Designing a minibinder for ribosomal protein uS9

The target was small ribosomal subunit protein uS9 from Streptococcus pyogenes: MAQAQYAGTGRRKNAVARVRLVPGTGKITVNKKDVEEYIPHADLRLIINQPFAVTSTEGSYDVFVNVVGGGYGGQSGAIRHGIARALLQVDPDFRDSLKRAGLLTRDARMVERKKPGLKKARKASQFSKR

The starting design was a three-helix minibinder of 64 residues: SEEEREKIRRFARALLMVTEGIGLSIEQLVQEFRRQARKYKLEVRLSDEELAEIIREQMRLLAQ

A model of the two together, with the target as the first chain:
């Protein structure tokens, strides 16, 4: 039997994530490992889940990811972006929710120009506008 | 420890970003923080008052 699959490629910094969604129970596998094993940082796993939260599809799909490049931060952003793009194939009506949350651009910072210093605000007292 | 507090600060920032625009009160954000922390297995050894202070701090940093 053919199985429905929805694909999306996400990018963030130097990371590229190829995402596939399959109807399922919400399991996320990254590079053949459970997401908790691959990405030990709880905040990054919360961020990865955001597309499912804004579309109210948590627990509806298993996620399979092949990701290369970048560090954990970039890879998590790429995975999130790829999930959002795959969800557009599931239902085009998700576009407004995903766009409003800034999840359809590879560089999410373009959605909220009022968040300077997010990634560097604490460490160095430097400008983090880049 | 400071490492644990930094993990909590990072998680609070992520929570604020994913709940932006919903209009949650500080008390609701503390409750949501604990719910999500359990889901993503983040240990939290802070009182509600301490969590609220950390969340307010992250709100100020995001507003800059």

The site centred on a target helix bearing the hydrophobic Leu46 and Ile47, beside the acidic Asp43. The binder's first helix laid Arg10, Phe11, Ala14 and Val18 along this patch, and its second added Gln36 and Tyr40. Every structure here was modelled, and each effect on binding came from a calculation rather than a measurement.

The first candidate carried E20Y, at a binder loop glutamate with no lasting target contact. The mutation was predicted to weaken binding. Tyr20 lay against target Lys114 and Pro116, but the binder shifted and its Phe11 left target Asp43, perhaps a poor trade.

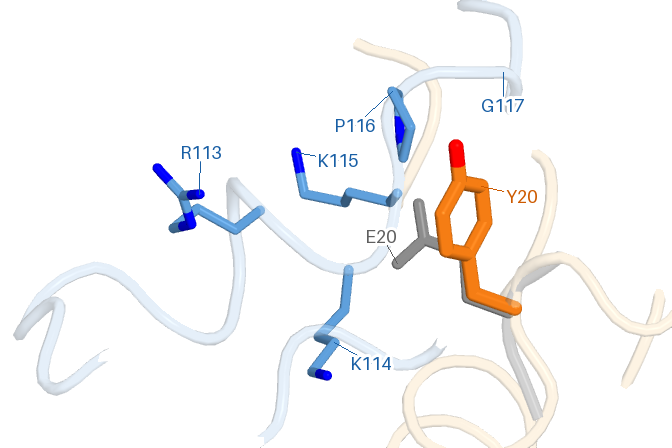
E20Y near target Lys114 and Pro116, with the old side chain gray, the new one orange and target residues blue. Only one of the repeated predictions is pictured each time, with dashes for its possible hydrogen bonds; some don't hold up in repeat predictions, and the text doesn't count them.

K41Q replaced a binder loop lysine that formed a salt bridge with target Glu36. Predicted binding hardly changed, and the starting design stayed. Gln41 only grazed Glu36, so the bridge was probably dispensable, or offset by new contacts from binder Glu20.

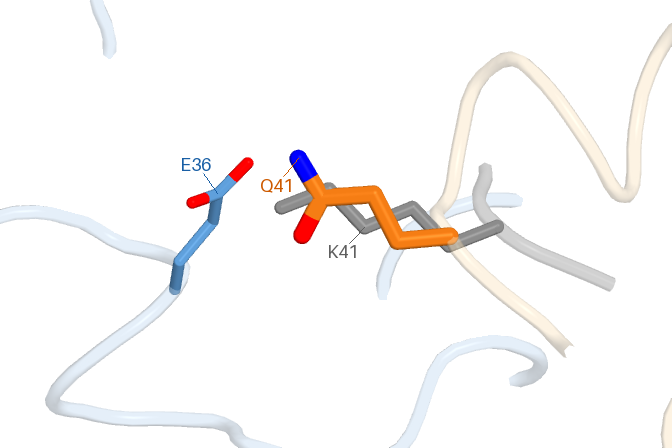
K41Q beside target Glu36.

In the binder's third helix, L62M changed a leucine that just brushed target Lys115. This was expected to hurt. Met62 formed a backbone hydrogen bond with target Leu118, but binder Val18 left target Leu46 and binder Tyr40 lost its hydrogen bond to target Arg45, which may have mattered more.

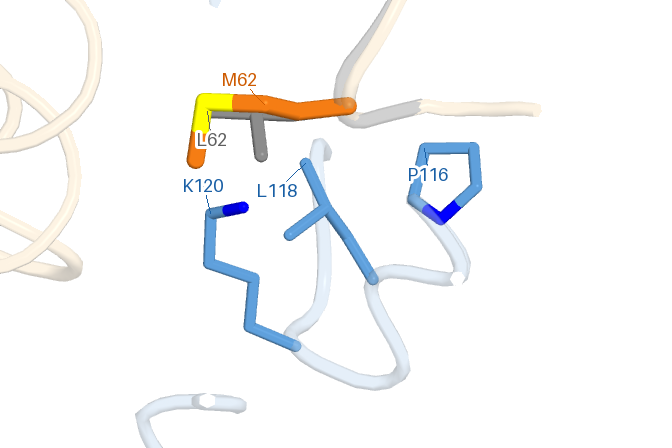
L62M with target Pro116, Leu118 and Lys120.

Next came V18H, at a first-helix valine resting on target Leu46 and Gln50. The prediction was a severe weakening of binding. His18 hydrogen-bonded to target Glu58, but binder Arg10 and Lys39 lost their salt bridges. A larger, polar ring probably could not fit without displacing the binder.

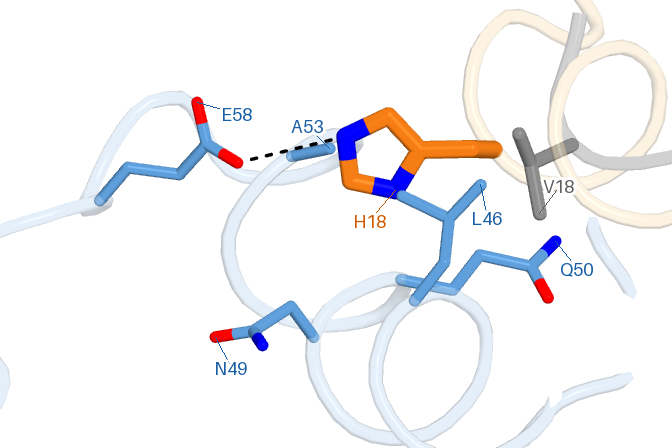
V18H among target Leu46, Asn49, Gln50, Ala53 and Glu58.

L62E returned to the binder leucine that skimmed target Lys115. It was predicted to weaken binding. Glu62 made only glancing contact with target Val111 through Lys114. Both replacements here moved the binder, so leucine may have helped maintain its shape or placement.

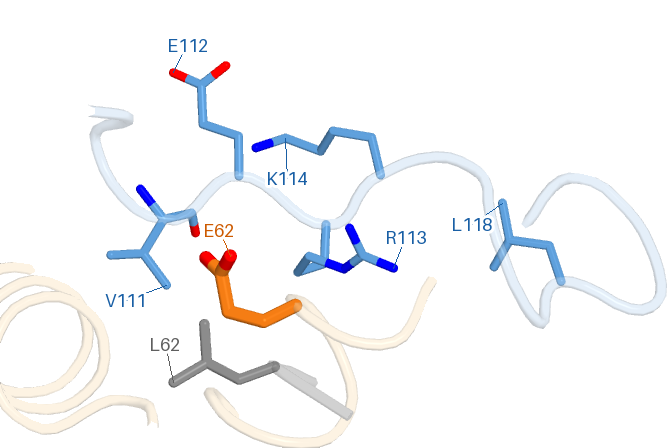
L62E near target Val111 through Lys114, and Leu118.

Another candidate paired E6Y and L15Y in the binder's first helix, where Glu6 had no regular partner and Leu15 barely reached target Leu46. Together they were expected to hurt. Neither tyrosine gained a firm contact, and binder Val18 and Gln36 came off Leu46, a plausible cost that could not be assigned to either mutation.

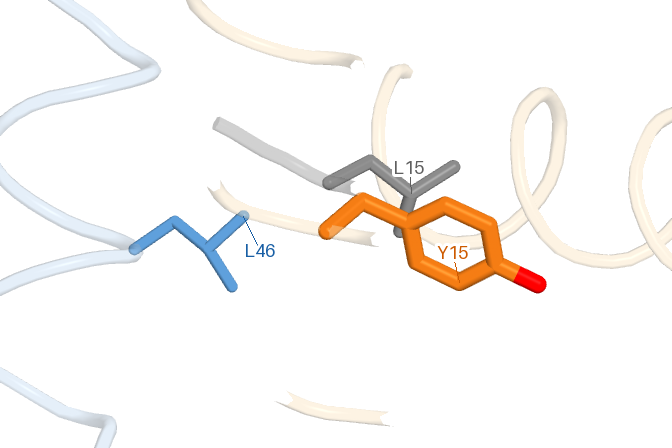
L15Y beside target Leu46.

E20L and Y40L changed the binder's free loop glutamate and its second-helix tyrosine, which lay against target Ala42, Arg45 and Leu46 and hydrogen-bonded to Arg45 and Asn49. The pair was predicted to weaken binding. Leu20 only brushed target Lys123, while Leu40 kept Leu46 and the backbone bond to Arg45 but covered less of the helix. Losing the ring may have contributed.

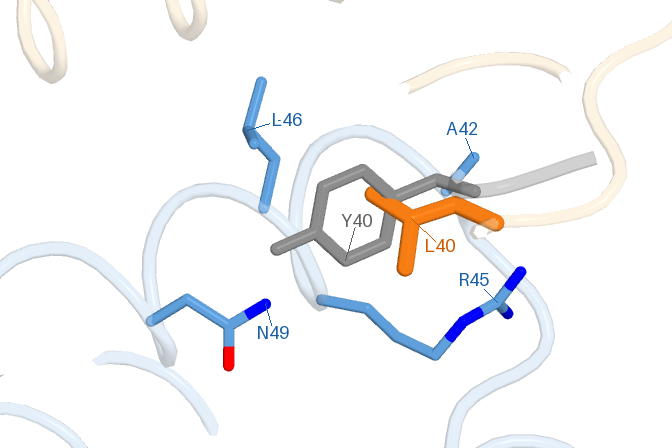
Y40L with target Ala42, Arg45, Leu46 and Asn49.

E20A and E53A removed glutamates from the binder's loop and third helix, neither in sustained contact with the target. They were expected to help slightly, and both entered the best design so far. The binder shifted, but neither alanine engaged the target, so the contacts left the gain unexplained.

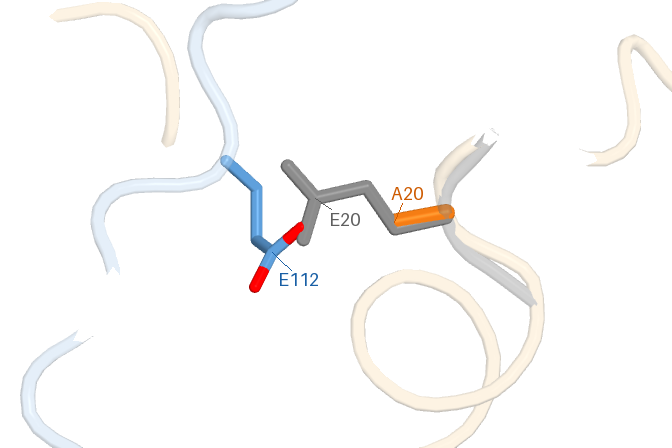
E20A near target Glu112.

On that background, G23Y and Q64Y replaced a loop glycine with no stable partner and the binder's terminal glutamine, which grazed target Arg113. Binding was predicted to weaken. Tyr23 met target Pro116, while Tyr64 found nothing lasting. Lost salt bridges from binder Arg10 and Lys39 may have outweighed the new packing.

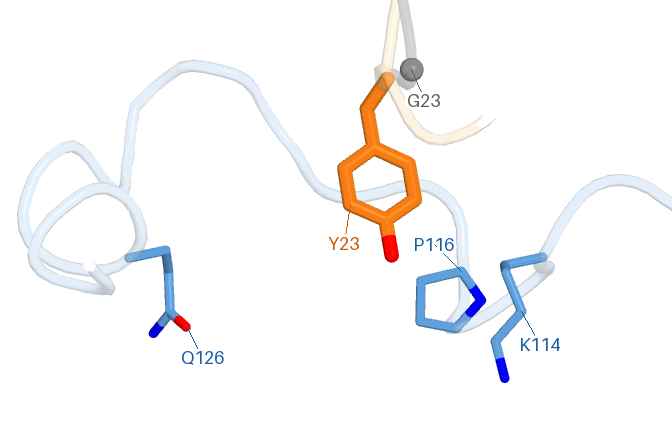
G23Y with target Lys114, Pro116 and Gln126.

Y40F took the hydroxyl off the binder tyrosine covering target Ala42, Arg45 and Leu46. Expected binding was essentially unchanged, and tyrosine stayed. Phe40 lay against target Arg45, Leu46 and Asn49 and kept the backbone hydrogen bond, suggesting that the ring mattered more than its hydroxyl.

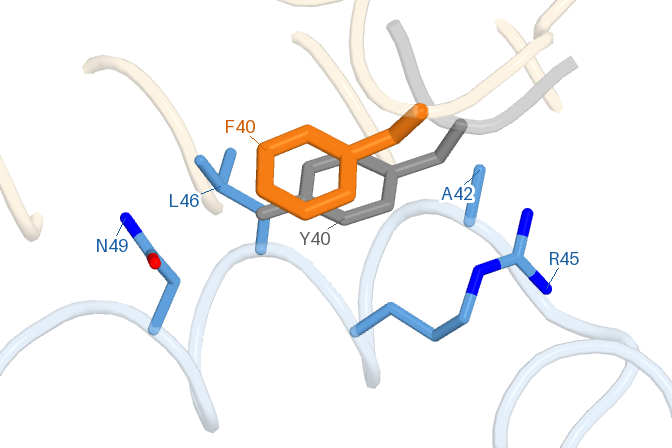
Y40F against target Ala42, Arg45, Leu46 and Asn49.

V18T and K39N altered the binder valine touching target Leu46, Ile47 and Gln50, and the second-helix lysine paired with target Glu58. This candidate was expected to hurt binding. Thr18 kept Ile47 and Gln50 but lost Leu46, and Asn39 had no lasting partner. Either the added polarity or the missing salt bridge could have been responsible.

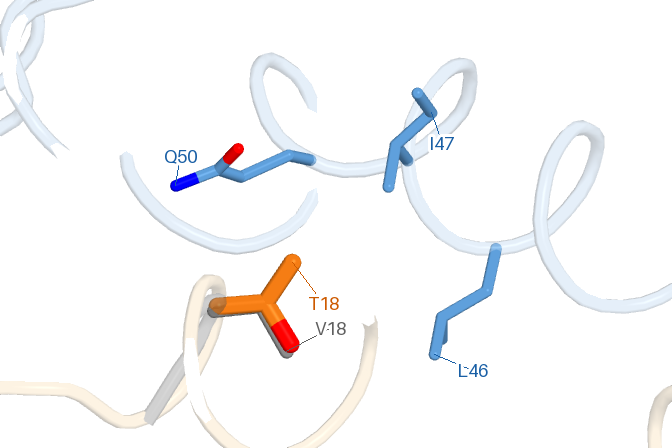
V18T beside target Leu46, Ile47 and Gln50.

R5Y changed an arginine early in the binder's first helix that had no persistent target contact. It was predicted to strengthen binding slightly, and joined the best design so far. Tyr5 had no such contact either, so the interface offered no explanation.

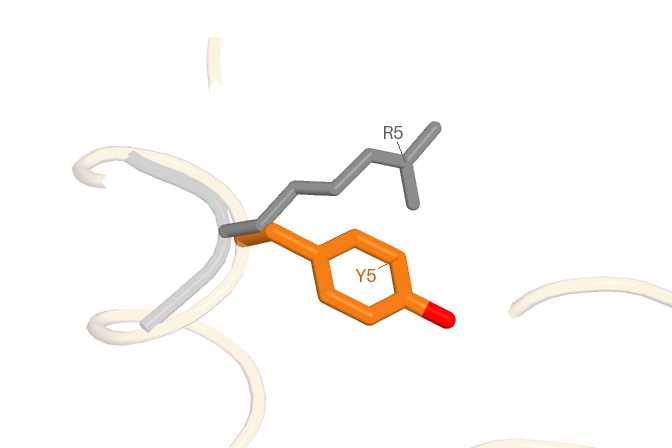
R5Y, with no target residue close enough to draw.

With Y40V, a small branched side chain replaced the binder ring that rested on target Arg45 and Leu46 and hydrogen-bonded to Asn49. Weaker binding was predicted. Val40 touched target Ala42 and Arg45 and kept the backbone bond, but was probably too short to cover Leu46.

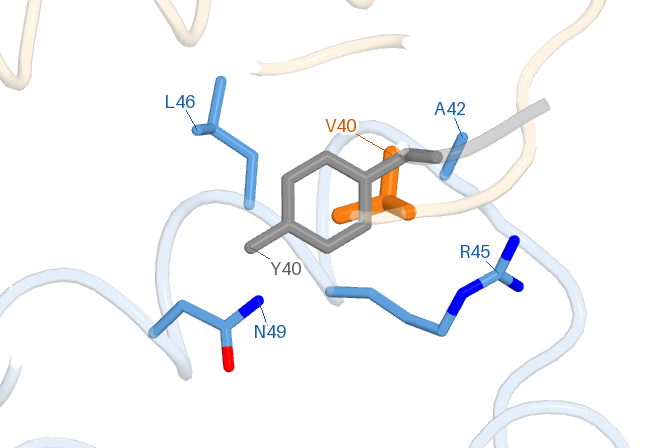
Y40V with target Ala42, Arg45, Leu46 and Asn49.

The next candidate combined R10Y and V18H, replacing the binder arginine bridged to target Asp43 and the valine on target Leu46, Ile47 and Gln50. It was expected to hurt badly. Tyr10 touched target Asp43 and Pro116 but offered no charge, and His18 retained only Leu46. Given its effect alone, histidine was a likely contributor, though the tyrosine's share was unknown.

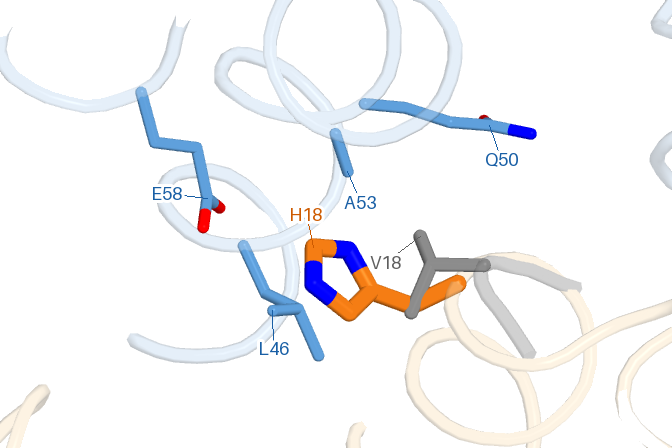
V18H near target Leu46, Gln50, Ala53 and Glu58.

K39Y changed only the binder lysine that formed a salt bridge with target Glu58. The mutation was predicted to weaken binding. Tyr39 made no enduring contact, which suggested that this position benefited from a long, positively charged side chain.

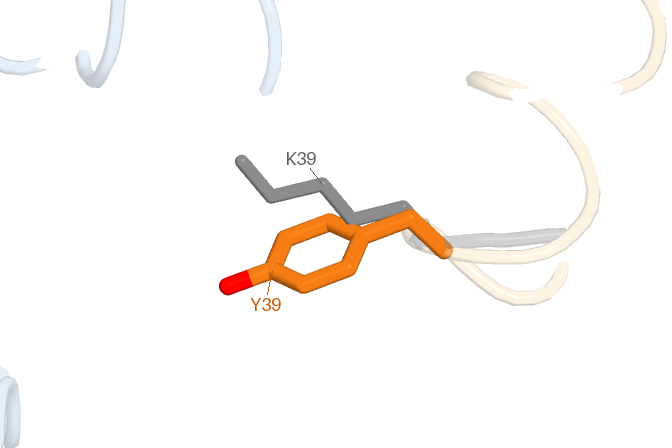
K39Y, with no target residue within drawing range.

M17E put an acid in place of a first-helix methionine that lightly touched target Gln50. This was predicted to strengthen binding, and the candidate became the best design so far. Glu17 formed a salt bridge with target Arg80 and lay against Arg109, while binder Glu32 reached target Phe127. The negative charge probably suited those arginines better than the neutral methionine had.

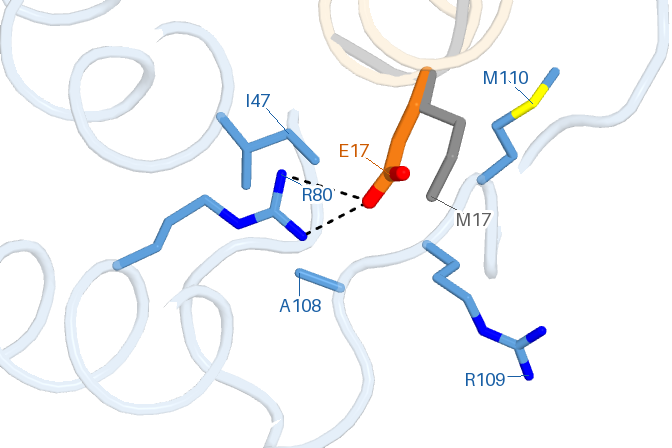
M17E among target Ile47, Arg80, Ala108, Arg109 and Met110.

A20M and G21S changed neighbouring binder loop residues, neither of which held on to the target. The combination was expected to hurt. Met20 touched target Arg113, Pro116 and Arg122 and made a backbone hydrogen bond to Gln126, while Ser21 made only faint contacts. Binder Ala14 left target Ile47, so the loop's gains may have come at the central patch's expense.

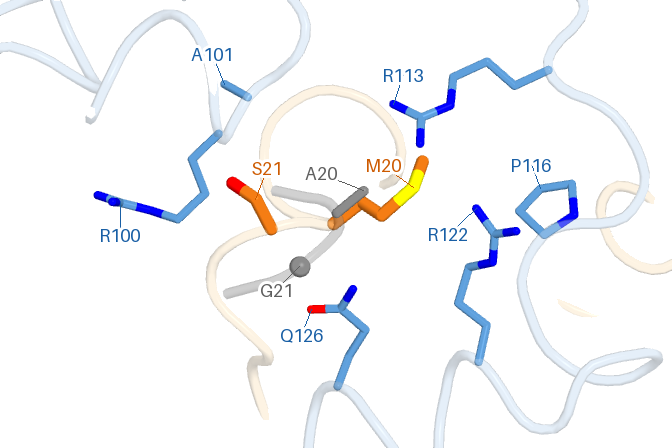
A20M and G21S with target Arg100, Ala101, Arg113, Pro116, Arg122 and Gln126.

Y40F was then tried with Glu17 present, again at the binder ring on target Ala42, Arg45 and Leu46. It made little difference to predicted binding and was not kept. Phe40 covered target Arg45, Leu46 and Asn49, so the ring again seemed sufficient. Binder Glu17 lost its bridge to target Arg80 without evident cost, a reason not to credit that bridge alone for the earlier gain.

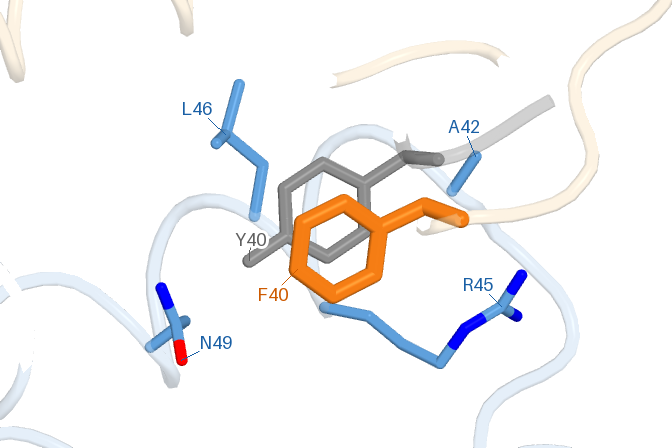
Y40F beside target Ala42, Arg45, Leu46 and Asn49.

The best design overall carried R5Y, M17E, E20A and E53A. Its interface was modelled with confidence, and it was predicted to bind far more strongly than the starting design.

Its sequence was: SEEEYEKIRRFARALLEVTAGIGLSIEQLVQEFRRQARKYKLEVRLSDEELAAIIREQMRLLAQ

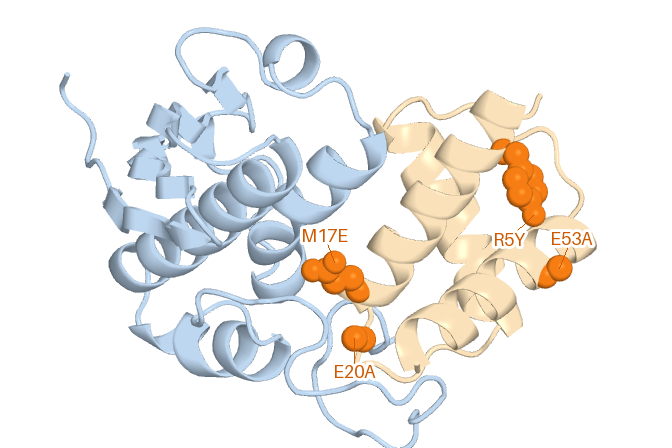
The final complex, with the target pale blue, the binder pale orange and the side chains from R5Y, M17E, E20A and E53A as orange spheres.

So what did this target want from a binder? The predictions favored hydrophobic cover for the target helix around Leu46 and Ile47, supplied by binder Phe11, a small Ala14 and a compact Val18, with Gln36 alongside. Phe11, Ala14 and Gln36 were never varied, so their roles rested on contacts alone. At binder position 40 the preference was for an aromatic ring, either tyrosine or phenylalanine.

Around that core, the predictions favored complementary charges: binder Lys39 facing target Glu58, and binder Glu17 near target Arg80 and Arg109. Binder Arg10 stayed against target Asp43, though without a salt bridge in the final model. The predictions argued against histidine at binder position 18, valine and perhaps leucine at 40, and methionine or glutamate at 62. Nor did they reward candidates with bulky loop residues reaching for the target's C-terminal stretch, where new contacts repeatedly came with losses on the central helix.